# Shaping a minibinder for an integron cassette protein

Our target is a bacterial integron cassette protein, or possibly one domain of it.

Here is its sequence: MTLLTRGENTSIAEVTGISAIGLWLVAADREYFVPFADYPDFLQATVAQIYRVENPSPTQLYWPDLDVDIDLNALQEPERFPLVFQR

The site includes an acidic stretch, with target D38, D41, D67, D69 and D71, and a tail running from P78 to R87, where F81, L83 and F85 offer hydrophobic surface.

We start from this 91-residue minibinder: MAEKLRRFLAEKLAPKGAREMSVRRFEEDGETVLELRFQLLFRGEVRPVLIEADDAAEFVEHLRRVLYYYLIPSRRKRRELLERVEEIIAQ

The two are predicted to dock like this:
């Protein structure tokens, strides 16, 4: 063990709670709720897998053990993203 | 090709709330257009989805965005589906 991890305060996302209907997390000092109804991949996940979350960009969360990729804006305002793409 | 693509996408996306799916391939103004339509049940609301493009890469990119935001949060499952779509379109 010889690695120096100075200034390693890189994770800004943390799962703070798990309930029957979803999970709570903090990212960039804001609290978010991830409903299992919209993200059913969590329903078969272990607690350890749920708690292992990464924040690879300001708006993106990634759970490496589950391969789940969530956009924080989609959690807040999912209807803002286009469903119609005309030529 | 269009019916094969419709069946594949309907099979994969119906469990996730996609309904009434159609896929068409047609000519318009000298361009071959690929059109995907379905109704999406999402958070208790039904919203129409339309993806229309005259380029396969553009079609796949638009589909990727819809899958990412609404239907398939898994990177691997999303990538695998899109690769199959690309294969079907190429035939």
């Amino acid at each position: 063990m010889t690695l120096l991890t100075r200034g390693e305060n890189t994770s800004i996302a943390e799962v703070t709670g798990i309930s029957a209907i979803g999970l709570w997390l903090v990212a960039a000092d804001r609290e978010y709720f991830v409903p299992f109804a919209d993200y059913p991949d969590f329903l078969q996940a272990t607690v350890a897998q749920i708690y292992r979350v990464e924040n690879p960009s300001p708006t993106q969360l990634y759970w490496p053990d589950l391969d789940v990729d969530i956009d924080l804006n989609a959690l807040q305002e999912p209807e803002r993203f286009p469903l119609v793409f005309q030529r | 090709m269009a019916e094969k693509l419709r069946r594949f996408l309907a099979e994969k996306l119906a469990p996730k709330g996609a309904r009434e799916m159609s896929v068409r391939r047609f000519e318009e103004d000298g361009e071959t257009v690929l059109e995907l339509r379905f109704q999406l049940l999402f958070r208790g609301e039904v919203r129409p989805v339309l993806i229309e493009a005259d380029d396969a890469a553009e079609f796949v990119e638009h589909l990727r965005r819809v899958l990412y935001y609404y239907l398939i949060p898994s990177r691997r499952k999303r990538r695998e589906l899109l690769e199959r779509v690309e294969e079907i379109i190429a035939q």

None of these binders has been made or tested; structures and binding effects alike are computed. Each trial makes substitutions in the best binder so far, the parent, and they carry forward only if the variant takes its place.

## Trial 1: V49W and H62Y

The V49W, H62Y variant is predicted to bind far less tightly than the parent. In the parent, V49 on strand 3 rests against target L83, and H62 on helix 2 against target F85. The larger rings may crowd the tail, but the variant yields no reliable structure of the complex to check.

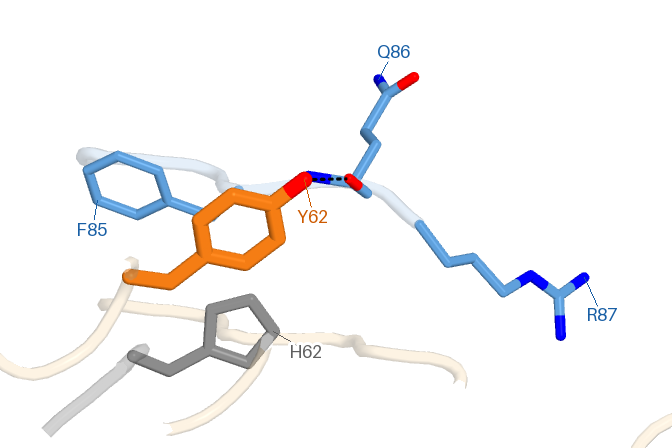
H62Y near target F85, Q86 and R87, with the old side chain gray, the new one orange and target residues blue. Each close-up shows one of several predicted models, with close polar atoms joined by dashes; the text counts only contacts that most of the models share.

## Trial 2: I51E and R75E

Swap in I51E and R75E, and we get a far weaker predicted binder. The parent's I51 just grazes target F85, while R75 on helix 3 lies against target Y62 and pairs with target D69. The variant cannot be placed with confidence, but a carboxylate plausibly suits neither a phenyl ring nor an acidic patch.

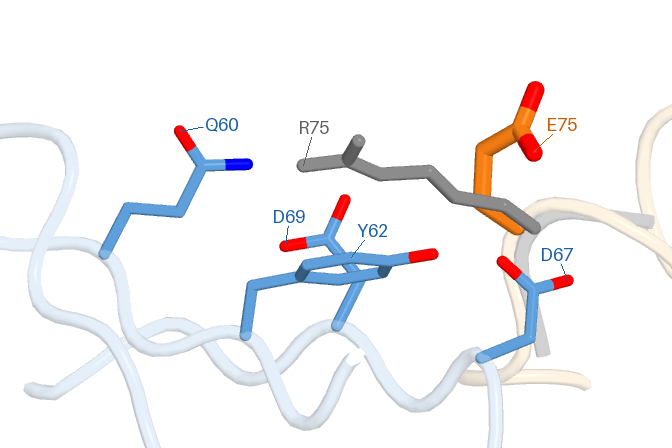
R75E, with the variant laid onto the parent's pose, near target Q60, Y62, D67 and D69.

## Trial 3: Y68F and P73H

The Y68F, P73H variant is expected to show much stronger binding, and it becomes the parent. On helix 2, F68 covers target D69 and D71 as tyrosine did. In the following loop, H73 keeps proline's contact with target Y39 and its backbone hydrogen bond with target D69. Nearby, binder R75 moves its salt bridge from target D69 to D67. Such similar contacts don't readily explain so large a gain.

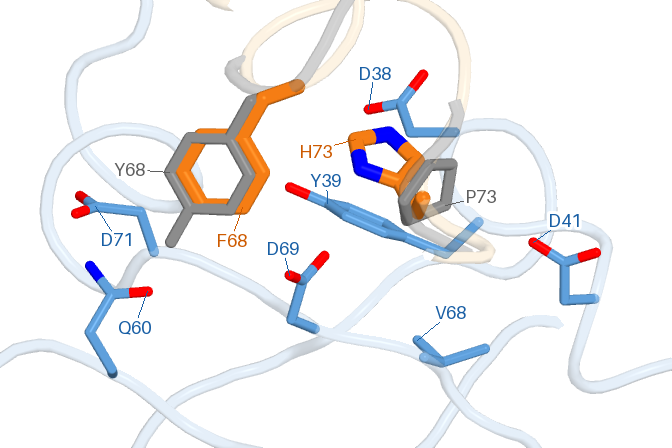
P73H and Y68F among target residues including Y39, D41, D69 and D71.

## Trial 4: D54M and R78Y

With D54M and R78Y in place, predicted binding is far worse. Both substitutions remove a salt bridge: loop residue D54 had paired with target R87, and R78 on helix 3 with target D69. Methionine only brushes that arginine, and tyrosine finds no lasting partner. Neutral side chains seem poor replacements, though we can't say which loss matters more.

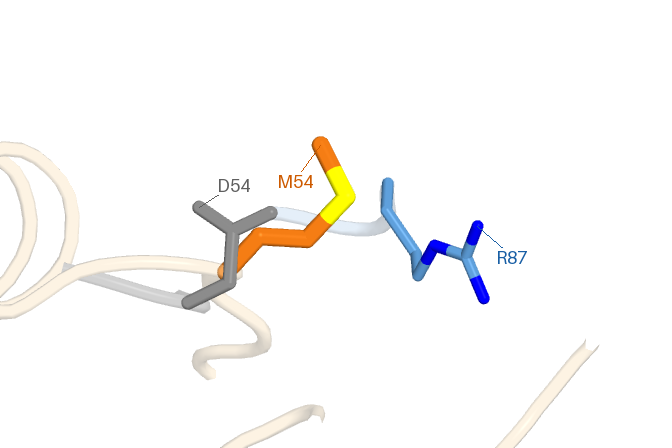
D54M beside target R87.

## Trial 5: E52H and F68V

The E52H, F68V variant is modelled as binding much less tightly than the parent. On strand 3, H52 still pairs with the target's backbone, but leans on target Q86 instead of R87. V68 loses the ring's contact with target D69 and D71, probably because valine is too short. Its branched side chain may also sit poorly in a helix.

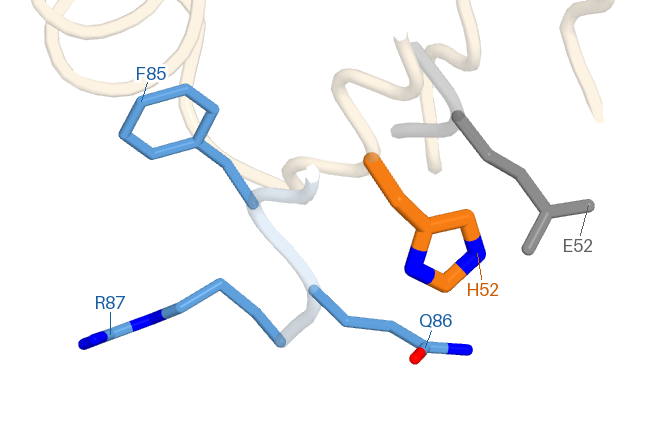
E52H alongside target F85, Q86 and R87.

## Trial 6: R43S and Y69R

Bring in R43S and Y69R, and the binder ends up with far lower predicted affinity. Its loop residue R43 had formed a salt bridge with target D38 and reached target L75 and P78; serine keeps only hydrogen bonds to D38. On helix 2, R69 stays against target A74 and F81 and gains a salt bridge with target D71. So a new charge pair doesn't guarantee a better design.

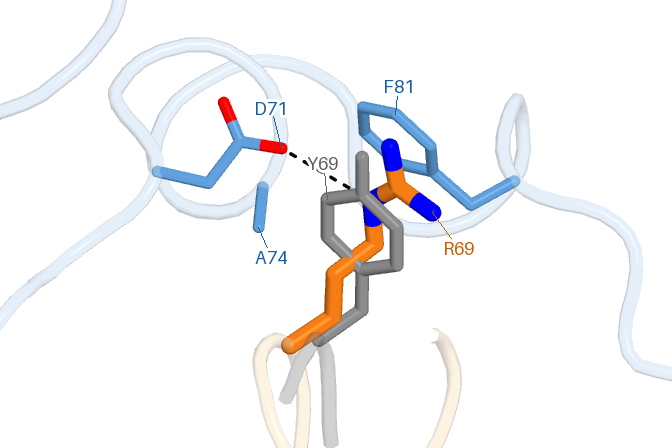
Y69R with target D71, A74 and F81.

## Trial 7: R43K and R78K

We expect the R43K, R78K variant to show far weaker binding than the parent. The parent's arginines pair with target D38 and D69, respectively, and the variant has no trustworthy bound arrangement. Lysine keeps the charge, so arginine's reach, or its flat, hydrogen-bonding tip, may matter at one or both positions.

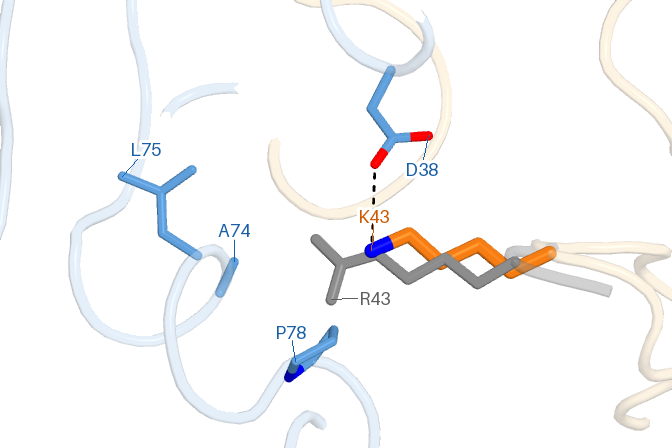
R43K near target D38, A74, L75 and P78.

## Trial 8: K16Y and R65M

With K16Y and R65M, the binder is predicted to bind better, and we carry both forward. Loop residue K16 had no stable contact, whereas Y16 lies against target P40 and D41 and hydrogen-bonds to the aspartate. On helix 2, M65 touches target F85 as arginine did. The tyrosine's new foothold is the visible difference, although methionine may also suit that phenyl ring.

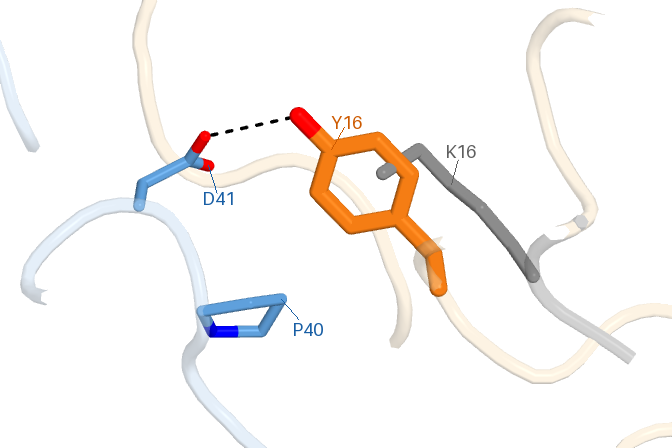
K16Y beside target P40 and D41.

## Trial 9: R47I and V49I

The R47I, V49I variant is computed to bind far less tightly than the parent. Both original strand 3 residues press on target L83, with R47 also reaching target E79. Now I47 merely skims target P82, and I49 target L83. Binder Y16 loses its contacts too, suggesting that the binder sits differently. Added hydrophobicity probably helps only when the shape fits.

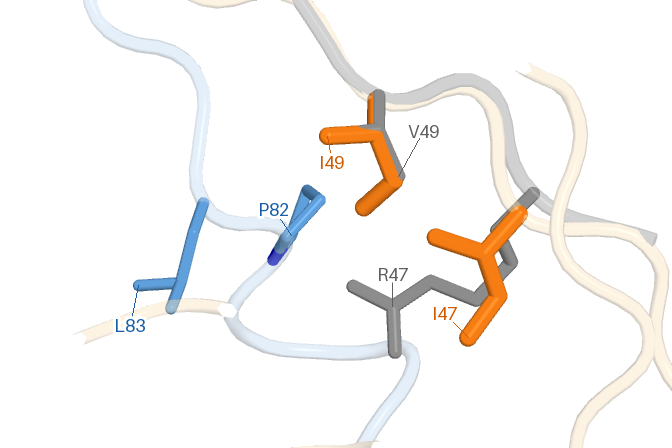
R47I and V49I near target P82 and L83, with the parent laid onto the new pose.

## Trial 10: E28Q and I51L

Swap in E28Q and I51L, and predicted binding stays about the same, so we keep the parent. On strand 1, Q28 trades a salt bridge with target R87 for a hydrogen bond. L51 settles against target F85, which isoleucine hardly reached. These effects may cancel, or both may be small.

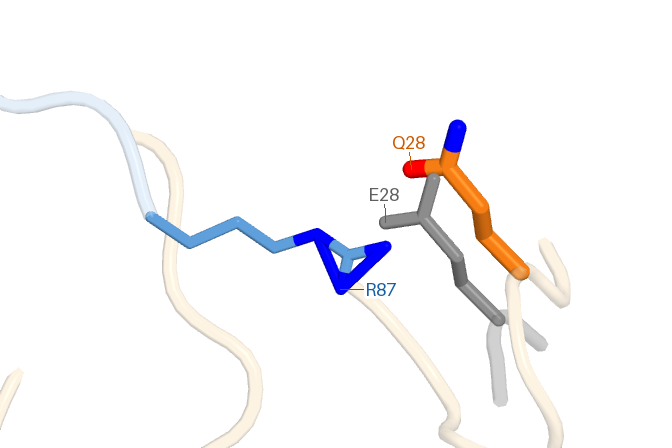
E28Q beside target R87.

## Trial 11: Y16H and R79L

The Y16H, R79L variant is expected to show weaker binding than the parent. H16 gives up the tyrosine's hold on target P40 and D41, perhaps because the smaller ring falls short. Binder position 79, on helix 3, has no consistent contact either way. That points toward position 16, though an indirect effect of leucine remains possible.

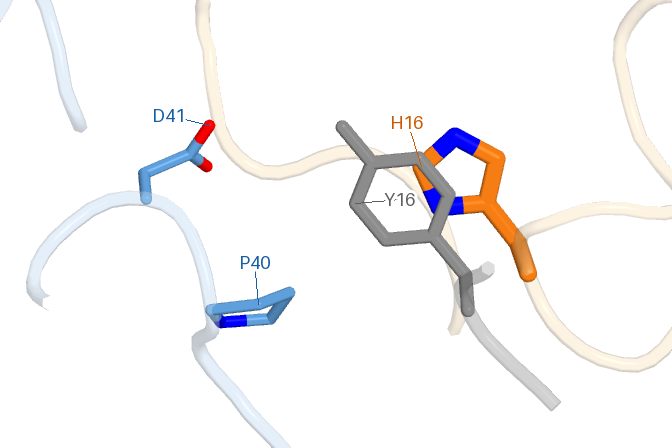
Y16H with target P40 and D41.

## Trial 12: Y16K and H73P

With Y16K and H73P restoring two starting residues, modelled binding is far worse. K16 lets go of target P40 and D41. The parent's H73 touches target Y39, D69 and I70, and its backbone hydrogen-bonds to target D41. Proline keeps only the Y39 contact and the backbone pairing with D69. It has no amide hydrogen to donate, which could explain the lost bond.

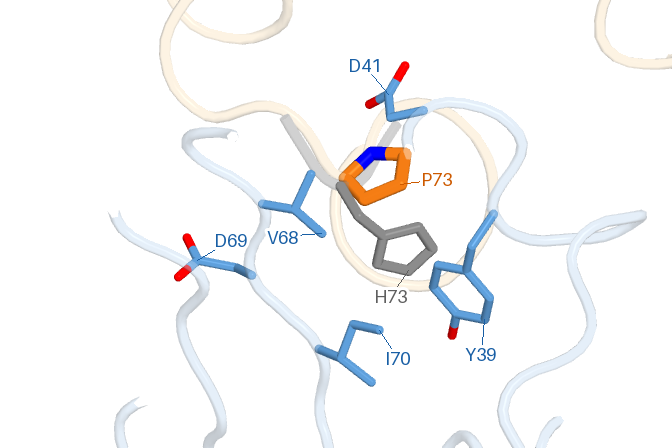
H73P among target Y39, D41, V68, D69 and I70.

## Trial 13: E45K and R76Y

The E45K, R76Y variant is predicted to bind more tightly, and it becomes the parent. On strand 3, E45 had put a negative charge close to target E79; lysine turns that likely repulsion into a salt bridge. On helix 3, Y76 keeps the backbone hydrogen bond to target D67. The charge reversal is the natural explanation, but we haven't seen it alone.

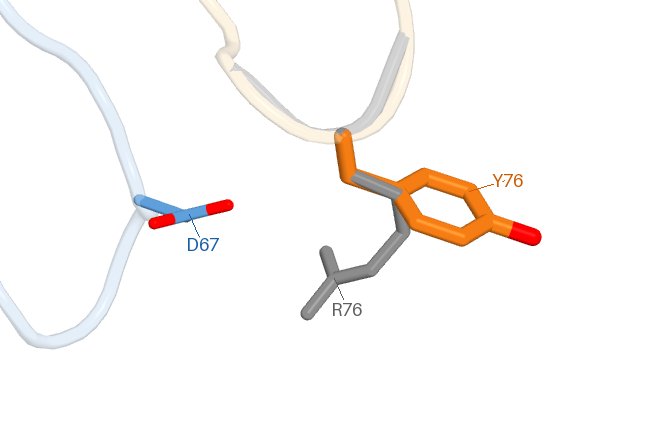
R76Y beside target D67.

## Trial 14: L40R and R75V

Put in L40R and R75V, and the prediction is a much weaker binder. Position 40, on binder strand 2, only grazes target L83 before and after. V75 keeps its backbone pairing with target D67, but loses the salt bridge to it and all contact with target Y62. Valine may lack the needed length and charge, and R40 may be uncomfortable near a leucine.

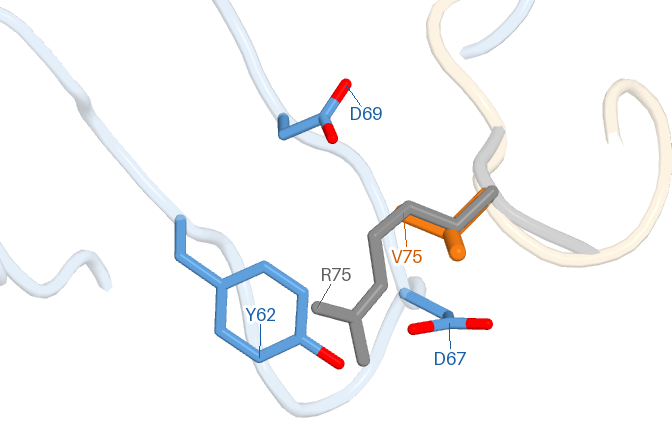
R75V with target Y62, D67 and D69.

## Trial 15: L40Y and R75K

For the L40Y, R75K variant, we expect far weaker binding than the parent's. Y40 loses even the light touch on target L83. K75 still lies against target Y62 and D69, but makes neither the hydrogen bond to Y62 nor the salt bridge with target D67. Positive charge alone may not suffice here, although position 40 again clouds the comparison.

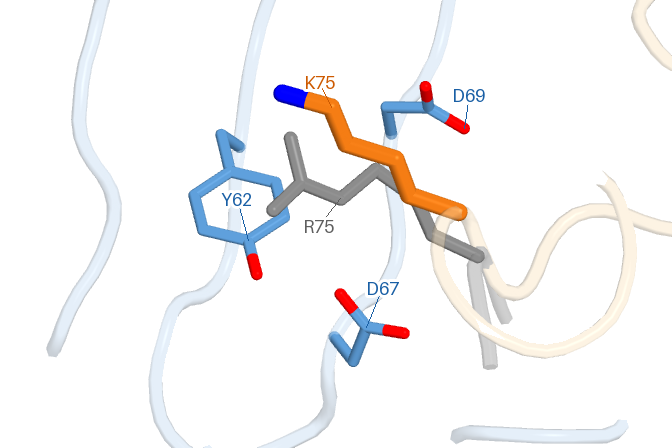
R75K with target Y62, D67 and D69.

## Trial 16: Y16F and Y70W

With Y16F and Y70W in place, the binder is computed to bind far worse. F16 still meets target P40 but, lacking the hydroxyl, loses target D41. On helix 2, Y70 had hydrogen-bonded to the backbone of target P78 and F81. Tryptophan keeps only the F81 bond, and its ring shifts from target F81 toward P78 and E79. Either hydroxyl could matter, as could the extra bulk.

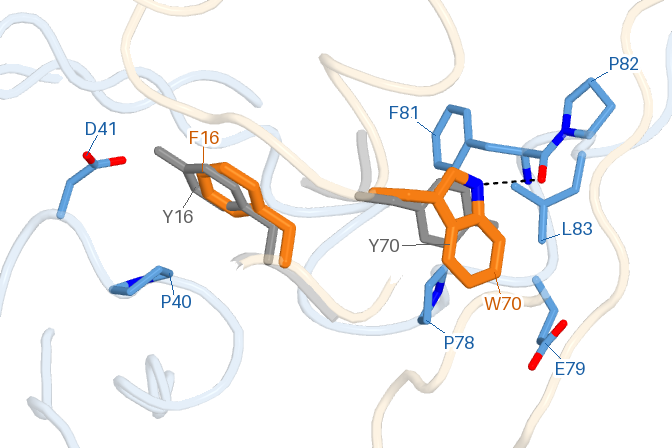
Y70W and Y16F with target residues including P40, D41, P78, E79, F81 and L83.

## Trial 17: L50F and R78L

The L50F, R78L variant is predicted to bind far less tightly than the parent. On strand 3, F50 preserves leucine's backbone pairing with target L83 and F85 and its contacts with target V84 and Q86. L78 loses the salt bridge to target D69, and binder Y16 comes away too. Every variant replacing R78 has fared badly, which implicates that arginine without isolating it.

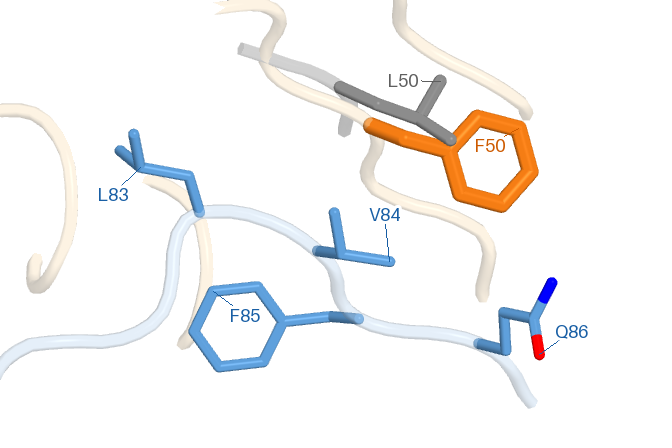
L50F along target L83, V84, F85 and Q86.

## Trial 18: E28W and D54W

Swap in E28W and D54W, and we end up with a weaker predicted binder. Both of the parent's acids form salt bridges with target R87. W54 does lie against that arginine, but W28 finds no steady partner, and binder V33 and E52 lose touch with it. An aromatic face apparently doesn't make up for the acidic surroundings.

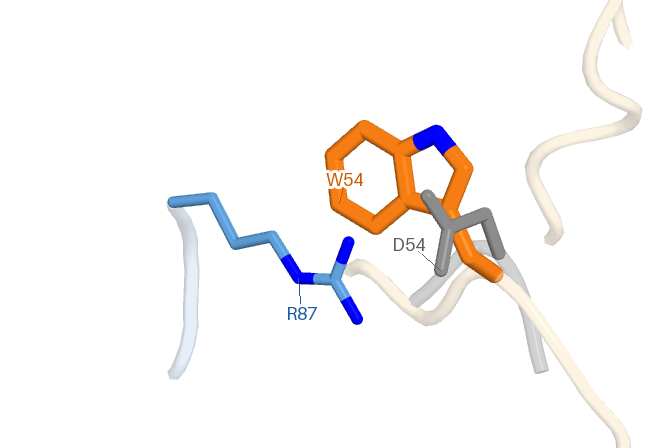
D54W beside target R87.

## Trial 19: R43K and E52D

The R43K, E52D variant is expected to bind on par with the parent, which we keep. K43 holds on to target D38 and L75, while losing the salt bridge and contacts with target P35, Y39 and P78. D52 maintains the pairing with the target's tail. Since lysine seems tolerated here, R78K becomes the likelier culprit in trial 7, although the parent differed.

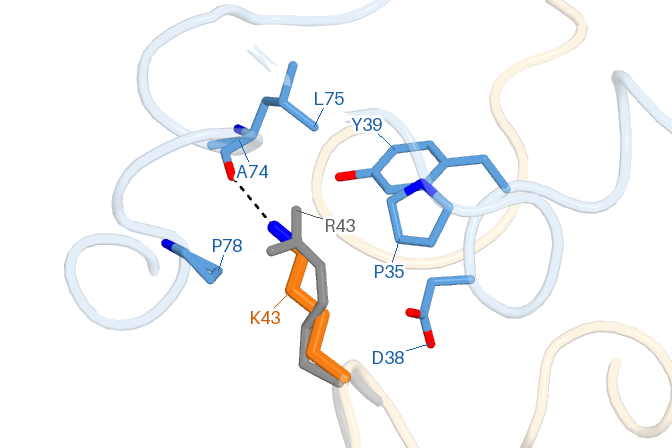
R43K among target P35, D38, Y39, A74, L75 and P78.

## What this target wants from a binder

The best design comes from trial 13. It carries K16Y, E45K, R65M, Y68F, P73H and R76Y, has a confidently modelled interface, and is predicted to bind far better than the start.

Here is its sequence: MAEKLRRFLAEKLAPYGAREMSVRRFEEDGETVLELRFQLLFRGKVRPVLIEADDAAEFVEHLRMVLFYYLIHSRYKRRELLERVEEIIAQ

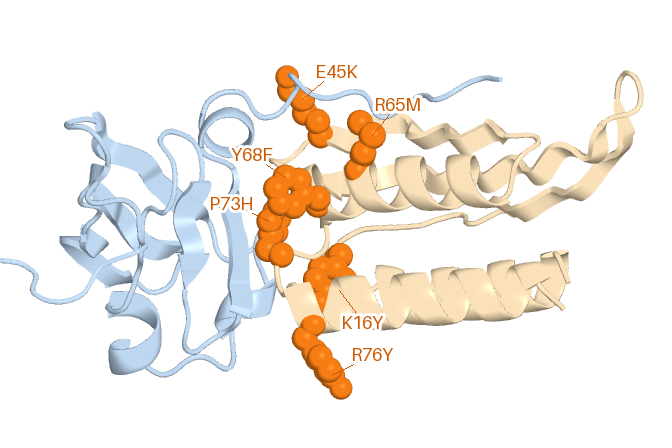
The whole final complex, with the target pale blue, the binder pale orange and side chains that differ from the start as orange spheres.

Along the target's tail, the predictions favor backbone pairing through binder L50 and E52, with binder V49, H62, M65, V66, Y69 and Y70 covering target F81, L83 and F85. They favor complementary charges around it: binder K45 facing target E79, and acids at binder 28 and 54 facing target R87, though glutamine appears acceptable at 28.

At the acidic stretch, they favor arginines at binder 75 and 78, paired with target D67 and D69, and a long basic side chain at binder 43 near target D38. Rings complete the picture: binder Y16 against target P40 and D41, binder F68 over target D69 and D71, and binder H73 beside target Y39.

The substitutions all came in pairs, so advice on any one position is an inference. Still, the predictions argue against replacing binder R75 or R78, even with lysine, shrinking binder 68, removing the hydroxyls at binder 16 and 70, or forcing bulkier side chains against the target's tail.